# Side-chain replacements in a minibinder against a DUF4136 protein

The target was the DUF4136 domain-containing protein from Longimonas halophila.

Target sequence: MHRSYVHQSIAVFAIALLSLAGMQSVNAQAVWQQNIEIRVPVERGSAISAFRDALIEEVREQSESEDAQELAIKRRSRDQETQDLSSIESELISEGWGGLSIANTLYISYTFAEGRNGFREQITSVNFLRQQDGEGPDVPVFYMDTENSQFFSNFIRREGVQGGLGGNIAHQQPFRDILLFGRLMRQQDQSIVTAVNGQAVNADEVTLRTKQVVDRIIEISLASR

Starting minibinder: NDYDYYEYLLDFVEAIANAFKNALKALSSSSDDDDDDDVDESIKEIKEIVKEAKEKLKERMRR

Structure prediction before any mutation:
Amino acid sequence: MHRSYVHQSIAVFAIALLSLAGMQSVNAQAVWQQNIEIRVPVERGSAISAFRDALIEEVREQSESEDAQELAIKRRSRDQETQDLSSIESELISEGWGGLSIANTLYISYTFAEGRNGFREQITSVNFLRQQDGEGPDVPVFYMDTENSQFFSNFIRREGVQGGLGGNIAHQQPFRDILLFGRLMRQQDQSIVTAVNGQAVNADEVTLRTKQVVDRIIEISLASR
Amino acid sequence: NDYDYYEYLLDFVEAIANAFKNALKALSSSSDDDDDDDVDESIKEIKEIVKEAKEKLKERMRR
Repeated sequence: MHRSYVHQSIAVFAIALLSLAGMQSVNAQAVWQQNIEIRVPVERGSAISAFRDALIEEVREQSESEDAQELAIKRRSRDQETQDLSSIESELISEGWGGLSIANTLYISYTFAEGRNGFREQITSVNFLRQQDGEGPDVPVFYMDTENSQFFSNFIRREGVQGGLGGNIAHQQPFRDILLFGRLMRQQDQSIVTAVNGQAVNADEVTLRTKQVVDRIIEISLASR
Repeated sequence: NDYDYYEYLLDFVEAIANAFKNALKALSSSSDDDDDDDVDESIKEIKEIVKEAKEKLKERMRR
């Protein structure tokens, strides 16, 4: 029994290391990556609420197409099987909720990595929930794996929010730009890191984690020249 | 190049530090502890980490 735990621990660790090395070996330069999840409030009238609503609409339209791509939607991130948005909405209604727009919280995950052309970021998942007033449990609304989604990549480049400050007839700000980590944090400055590489953050390690990420960014920037 | 890239990195460093600082405050806010000095000291350390990193990035932008 004890030896089988050691073998499984070594295998899991080796798989994680091979995944990191695999990303490094895809590029001519060394590759580092870090996954960070943040929790973002989805406030009424915000660009994030517009993103939620636009994404729901786009998924619905895609699901009605004869050329529909598999969208990899789940109600819960831990579900093994994908589900149609209409099925998820039916579940929510049967549970007494008003539908998909009840989502008031977004858990969004980014992978930050050294690529061929420098430091880059990629959204790897979006997870919408309803955080209830008071003591109720979070209500899962829907989850999408976005890491290899051509649908999602095209959507955030094409769609966005209109206008600039002061009523200028400005170009649409695409969701790709709104959802850049730095820009999202500027708009939603109360957002919180909830996990680093799949491990929940605790107060005792916050300073260490901050230093680790920042130092690596500096190393990548200096090494790329 | 280069100018846009380093400006992006400056924004990123500030944002990641702020997101971690918010996590620290949230995890500590349920404790009405007189040891708030420990949280304040951690926030001060994070600010120094950011300040030094931004200076290094700004020096790189000038080369």

All structures, and all verdicts on whether binding rose, fell or held steady, were computed rather than measured.

## Round 1: F20->V/A23->M

F20->V/A23->M came out far behind the starting design, the first reference, in the prediction. In binder helix 1, F20 had rested against target V193, V196, V206, R209 and T210, and A23 against V193. The variant could not be placed reliably. Valine probably left much of the ring's space empty, although methionine's share was unresolved.

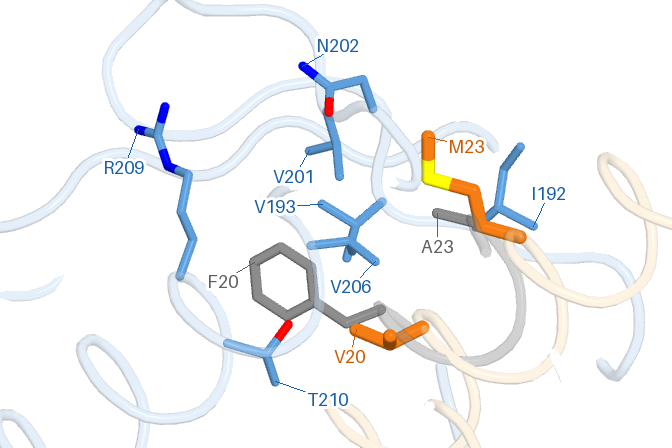
F20->V/A23->M near target V193, V206 and T210, with old side chains gray, new ones orange and target residues blue. These views use one predicted model apiece and draw its polar contacts as dashes; only those that persist from model to model count as bonds in the text.

## Round 2: L24->F

With L24->F, the modelled interface deteriorated sharply. This helix 1 leucine had met target A203 and V206, and no dependable complex emerged with phenylalanine. A rigid ring may have been too bulky there.

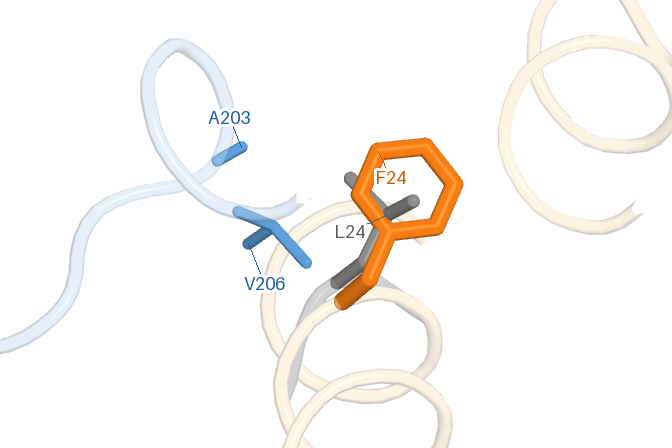
L24->F beside target A203 and V206.

## Round 3: Y8->H/F12->V

Y8->H/F12->V underperformed badly in silico. Early in helix 1, H8 kept tyrosine's contact with target F119 and hydrogen bond to E121, but no longer lay against E121. V12 still reached target F112 and F119 while losing F181 and I217. Both side chains had shrunk, and this round alone could not apportion the loss.

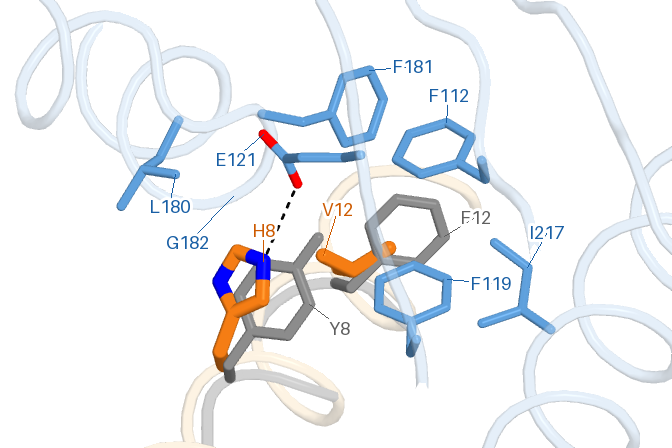
Y8->H/F12->V among target F112, F119, E121 and F181.

## Round 4: F12->V/I46->T

The prediction put F12->V/I46->T far behind the reference. V12 again gave up target F181 and I217. In binder helix 2, I46 had leaned on target T207 and T210, whereas threonine met only T210. The smaller, more polar side chain may have covered this target helix less well, but the paired replacements left that open.

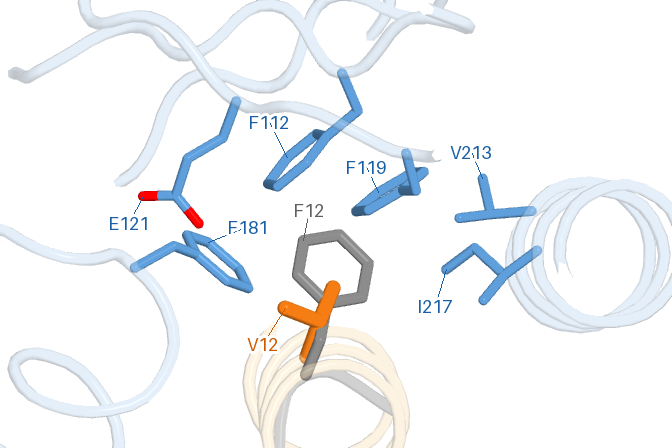
F12->V with target F112, F119, F181 and I217.

## Round 5: N18->H/A23->Y

N18->H/A23->Y also underperformed by a wide margin in silico. Binder N18 had touched target M185 and hydrogen-bonded to the backbone of loop residue D189, while A23 had sat against V193. The variant's position was uncertain, so a disrupted hydrogen bond and crowding by tyrosine both remained possible.

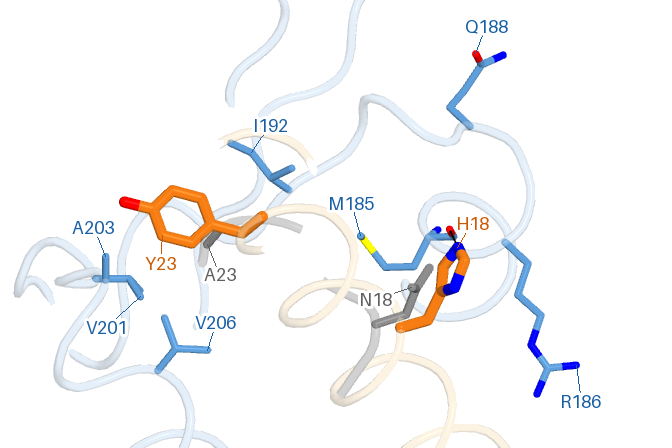
N18->H/A23->Y near target M185, I192 and V201.

## Round 6: F20->P

After F20->P, the modelled interface deteriorated severely, and no trustworthy binding arrangement was found. The replacement removed the ring from the patch around target V193, V196 and V206. Proline also lacks a backbone NH and may have distorted helix 1.

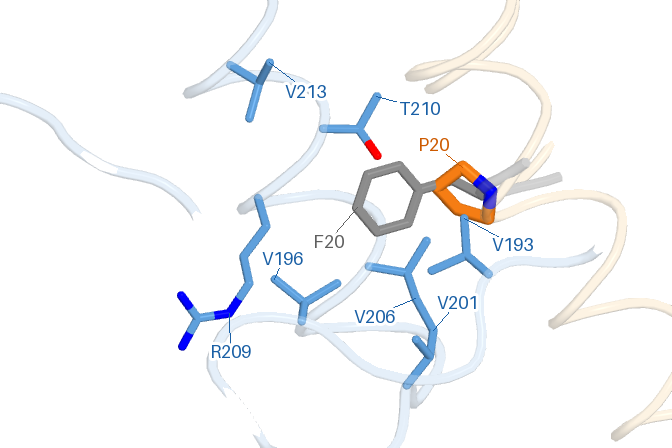
F20->P facing target V193, V196, V206 and T210.

## Round 7: F12->V

On its own, F12->V outperformed the starting design in silico and became the reference. Of phenylalanine's target partners, F112, F119, F181 and I217, valine retained only F112. Elsewhere, binder Y5 gained a hydrogen bond to the backbone of target S221, L9 reached S221 and I16 reached V213, although L24 lost A203. The smaller side chain may have let helix 1 settle more favorably.

Since V12 helped alone, Y8->H and I46->T were the likely liabilities in rounds 3 and 4.

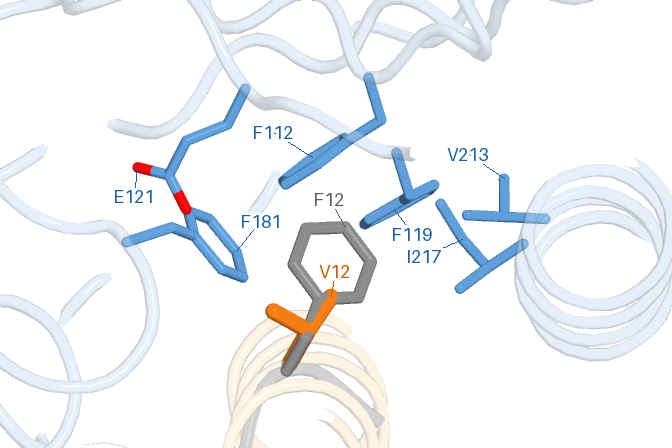
F12->V near target F112, F181, V213 and I217.

## Round 8: R60->E

R60->E came out about level in the prediction and was not kept. Near the end of helix 2, glutamate preserved arginine's contact with target L222 and added a hydrogen bond, involving backbone, to R225. Charge seemed to matter little here.

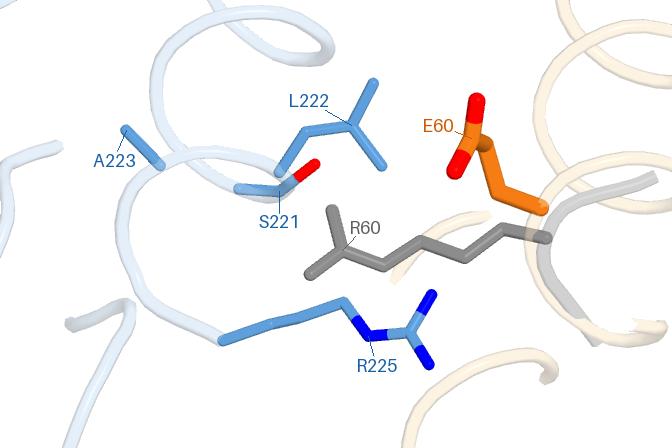
R60->E next to target L222 and R225.

## Round 9: L9->A/V12->H

The modelled interface deteriorated markedly under L9->A/V12->H. Binder L9 had lain against target F119 and S221, but alanine only grazed I217 and S221. H12 kept target F112, added F119 and hydrogen-bonded to E121, while binder Y5 lost F119. The new bond may not have offset the lost leucine or the cost of putting a polar ring among aromatic residues; neither replacement was tested alone.

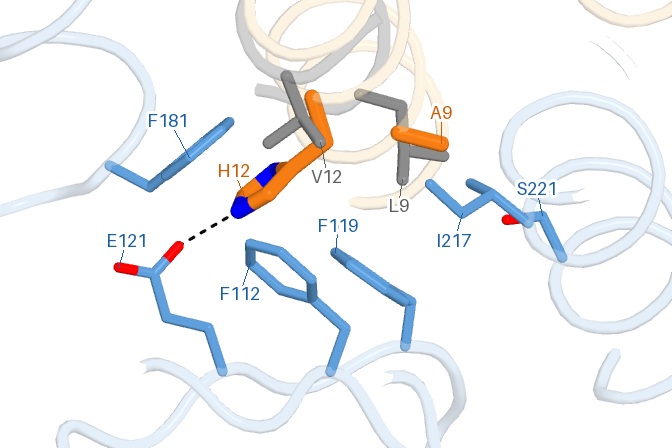
L9->A/V12->H among target F112, F119, E121 and S221.

## Round 10: A19->S

A19->S fell far behind the reference in the prediction. Alanine, midway along helix 1, had sat against target V193, with a hydrogen bond between their backbones. Serine touched target M185 and V193, but that bond disappeared, as did the one from binder Y5 to target S221. A hydroxyl probably fitted poorly in this close, nonpolar spot and shifted the helix.

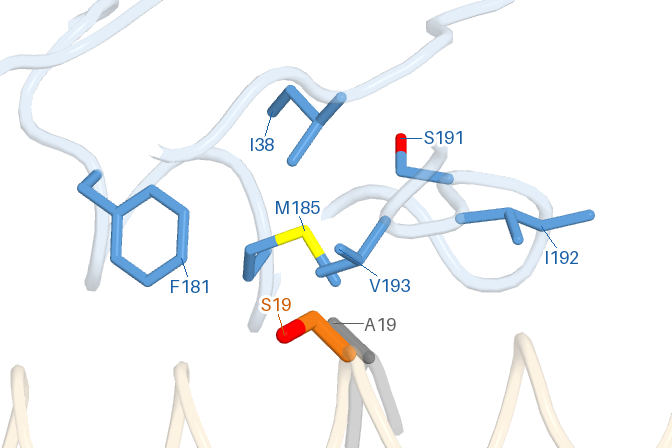
A19->S near target M185, I192 and V193.

## Round 11: R60->K

R60->K left the modelled interface about as good as before, and the reference stood. Lysine also met target L222, and binder E45 gained a hydrogen bond to target T207. Arginine, glutamate and lysine all have methylene groups that could rest on a leucine, which may explain their similar results.

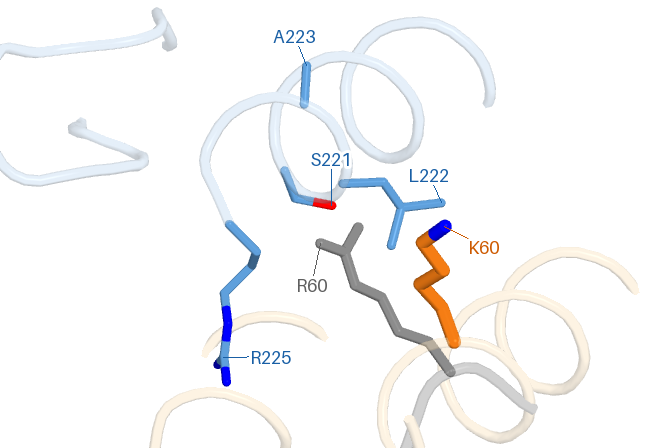
R60->K next to target L222 and R225.

## Round 12: Y8->K

In silico, Y8->K underperformed heavily. Tyrosine had lain against target F119 and hydrogen-bonded to E121, whereas the lysine variant had no reliable placement. Although lysine could in principle pair with glutamate, this result and the histidine result suggested that tyrosine's larger ring and hydroxyl suited the target strand better.

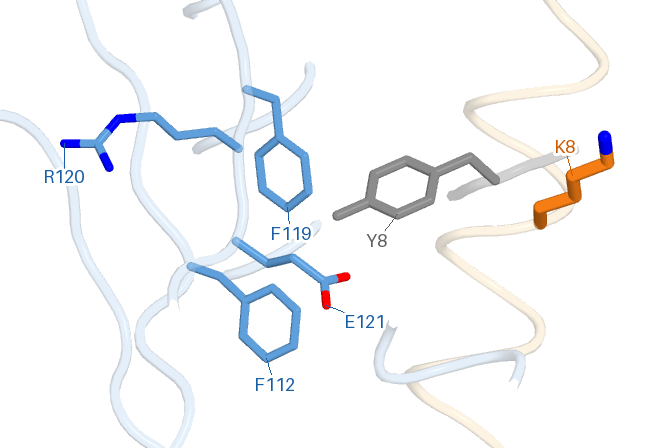
Y8->K laid onto the earlier design's pose, beside target F119 and E121.

## Round 13: A23->L/D34->M

A23->L/D34->M came out ahead in the prediction and became the reference, retaining V12. Binder A23 had only brushed target I192 and V193; leucine nestled against I192, V201 and V206. In the binder's loop, D34 had made no lasting contact, and methionine merely skimmed target A203. Binder L27 lost target N202.

Filling the hydrophobic space at position 23 was a plausible explanation, though neither replacement was isolated. The earlier M23 and Y23 variants had also carried other changes, so they had not ruled out a larger residue.

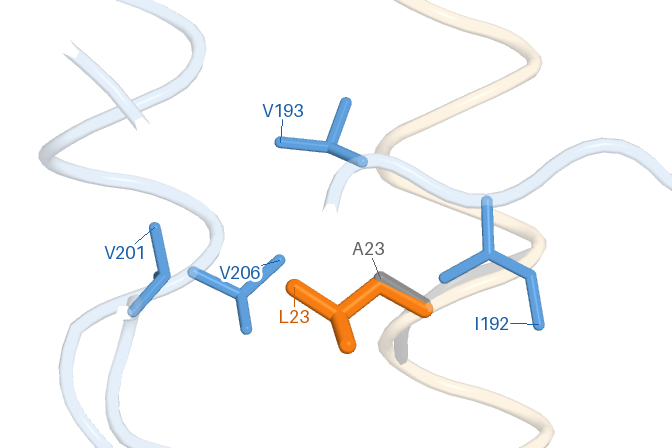
A23->L among target I192, V193, V201 and V206.

## Round 14: Y8->T/F20->Q

Y8->T/F20->Q sent the design far behind in the prediction, with no credible complex. Binder Y8 had engaged target F119 and E121, and F20 had covered the patch including V193, V196, V206 and V213. Threonine was probably too short and glutamine too polar, but their effects could not be separated.

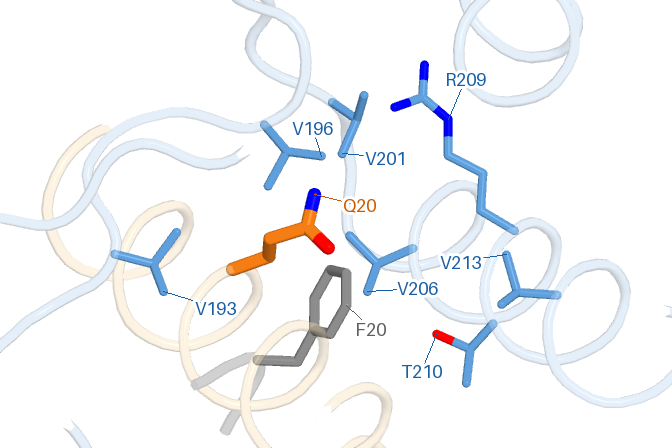
F20->Q facing target V193, V196, V206 and V213.

## Round 15: N18->I/A26->Y

With N18->I/A26->Y, the modelled interface deteriorated greatly, leaving the binder's position uncertain. Isoleucine's side chain could not reproduce N18's hydrogen bond to the target D189 backbone. Binder A26, late in helix 1, had made only glancing contact with target I192, where tyrosine may have been too large. Either could have caused the loss.

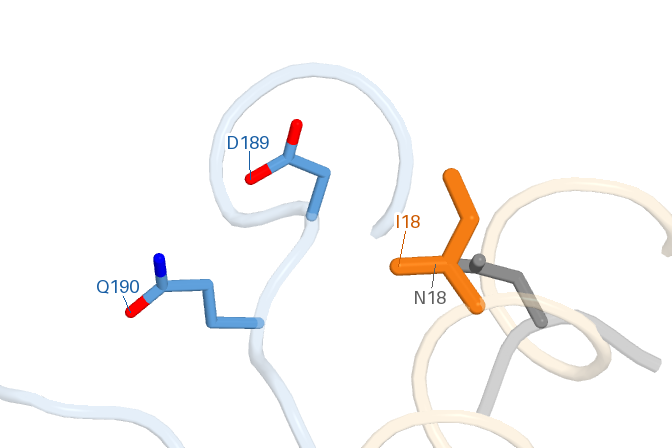
N18->I laid onto the earlier design's pose, beside target D189 and Q190.

## What the target favored

The best design came from round 13 and carried F12->V/A23->L/D34->M. It outperformed the start in silico, and its interface was predicted with confidence.

Final sequence: NDYDYYEYLLDVVEAIANAFKNLLKALSSSSDDMDDDDVDESIKEIKEIVKEAKEKLKERMRR

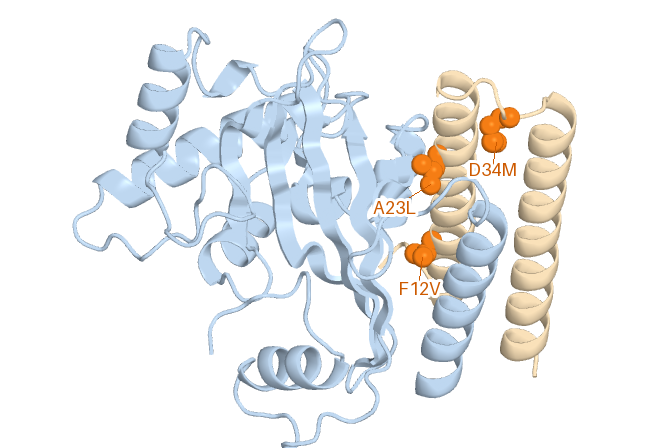
The final complex, with the target pale blue, the binder pale orange and side chains that differ from the start as orange spheres.

The predictions favored a hydrophobic face on binder helix 1: compact V12 against target F112, small A19 against V193, aromatic F20 over V193, V196 and V206, and leucine at 24 beside V206. Leucines at 9 and 23 also belonged to this face, with evidence only from paired replacements.

Polar anchors accompanied it. Binder Y8 bonded to target E121 while covering F119, and N18 bonded to the D189 backbone. The untested binder D11 formed a salt bridge with target R186, and N22, also untested, bonded to the backbone of D189 and S191. On helix 2, isoleucine was preferred to threonine at 46, against target T207 and T210, while position 60 accepted either charge.

The predictions argued against giving up Y8 or F20, adding a hydroxyl at 19 or placing a phenyl ring at 24. More tentatively, they discouraged replacing N18, putting histidine at 12 or putting tyrosine at 23 or 26.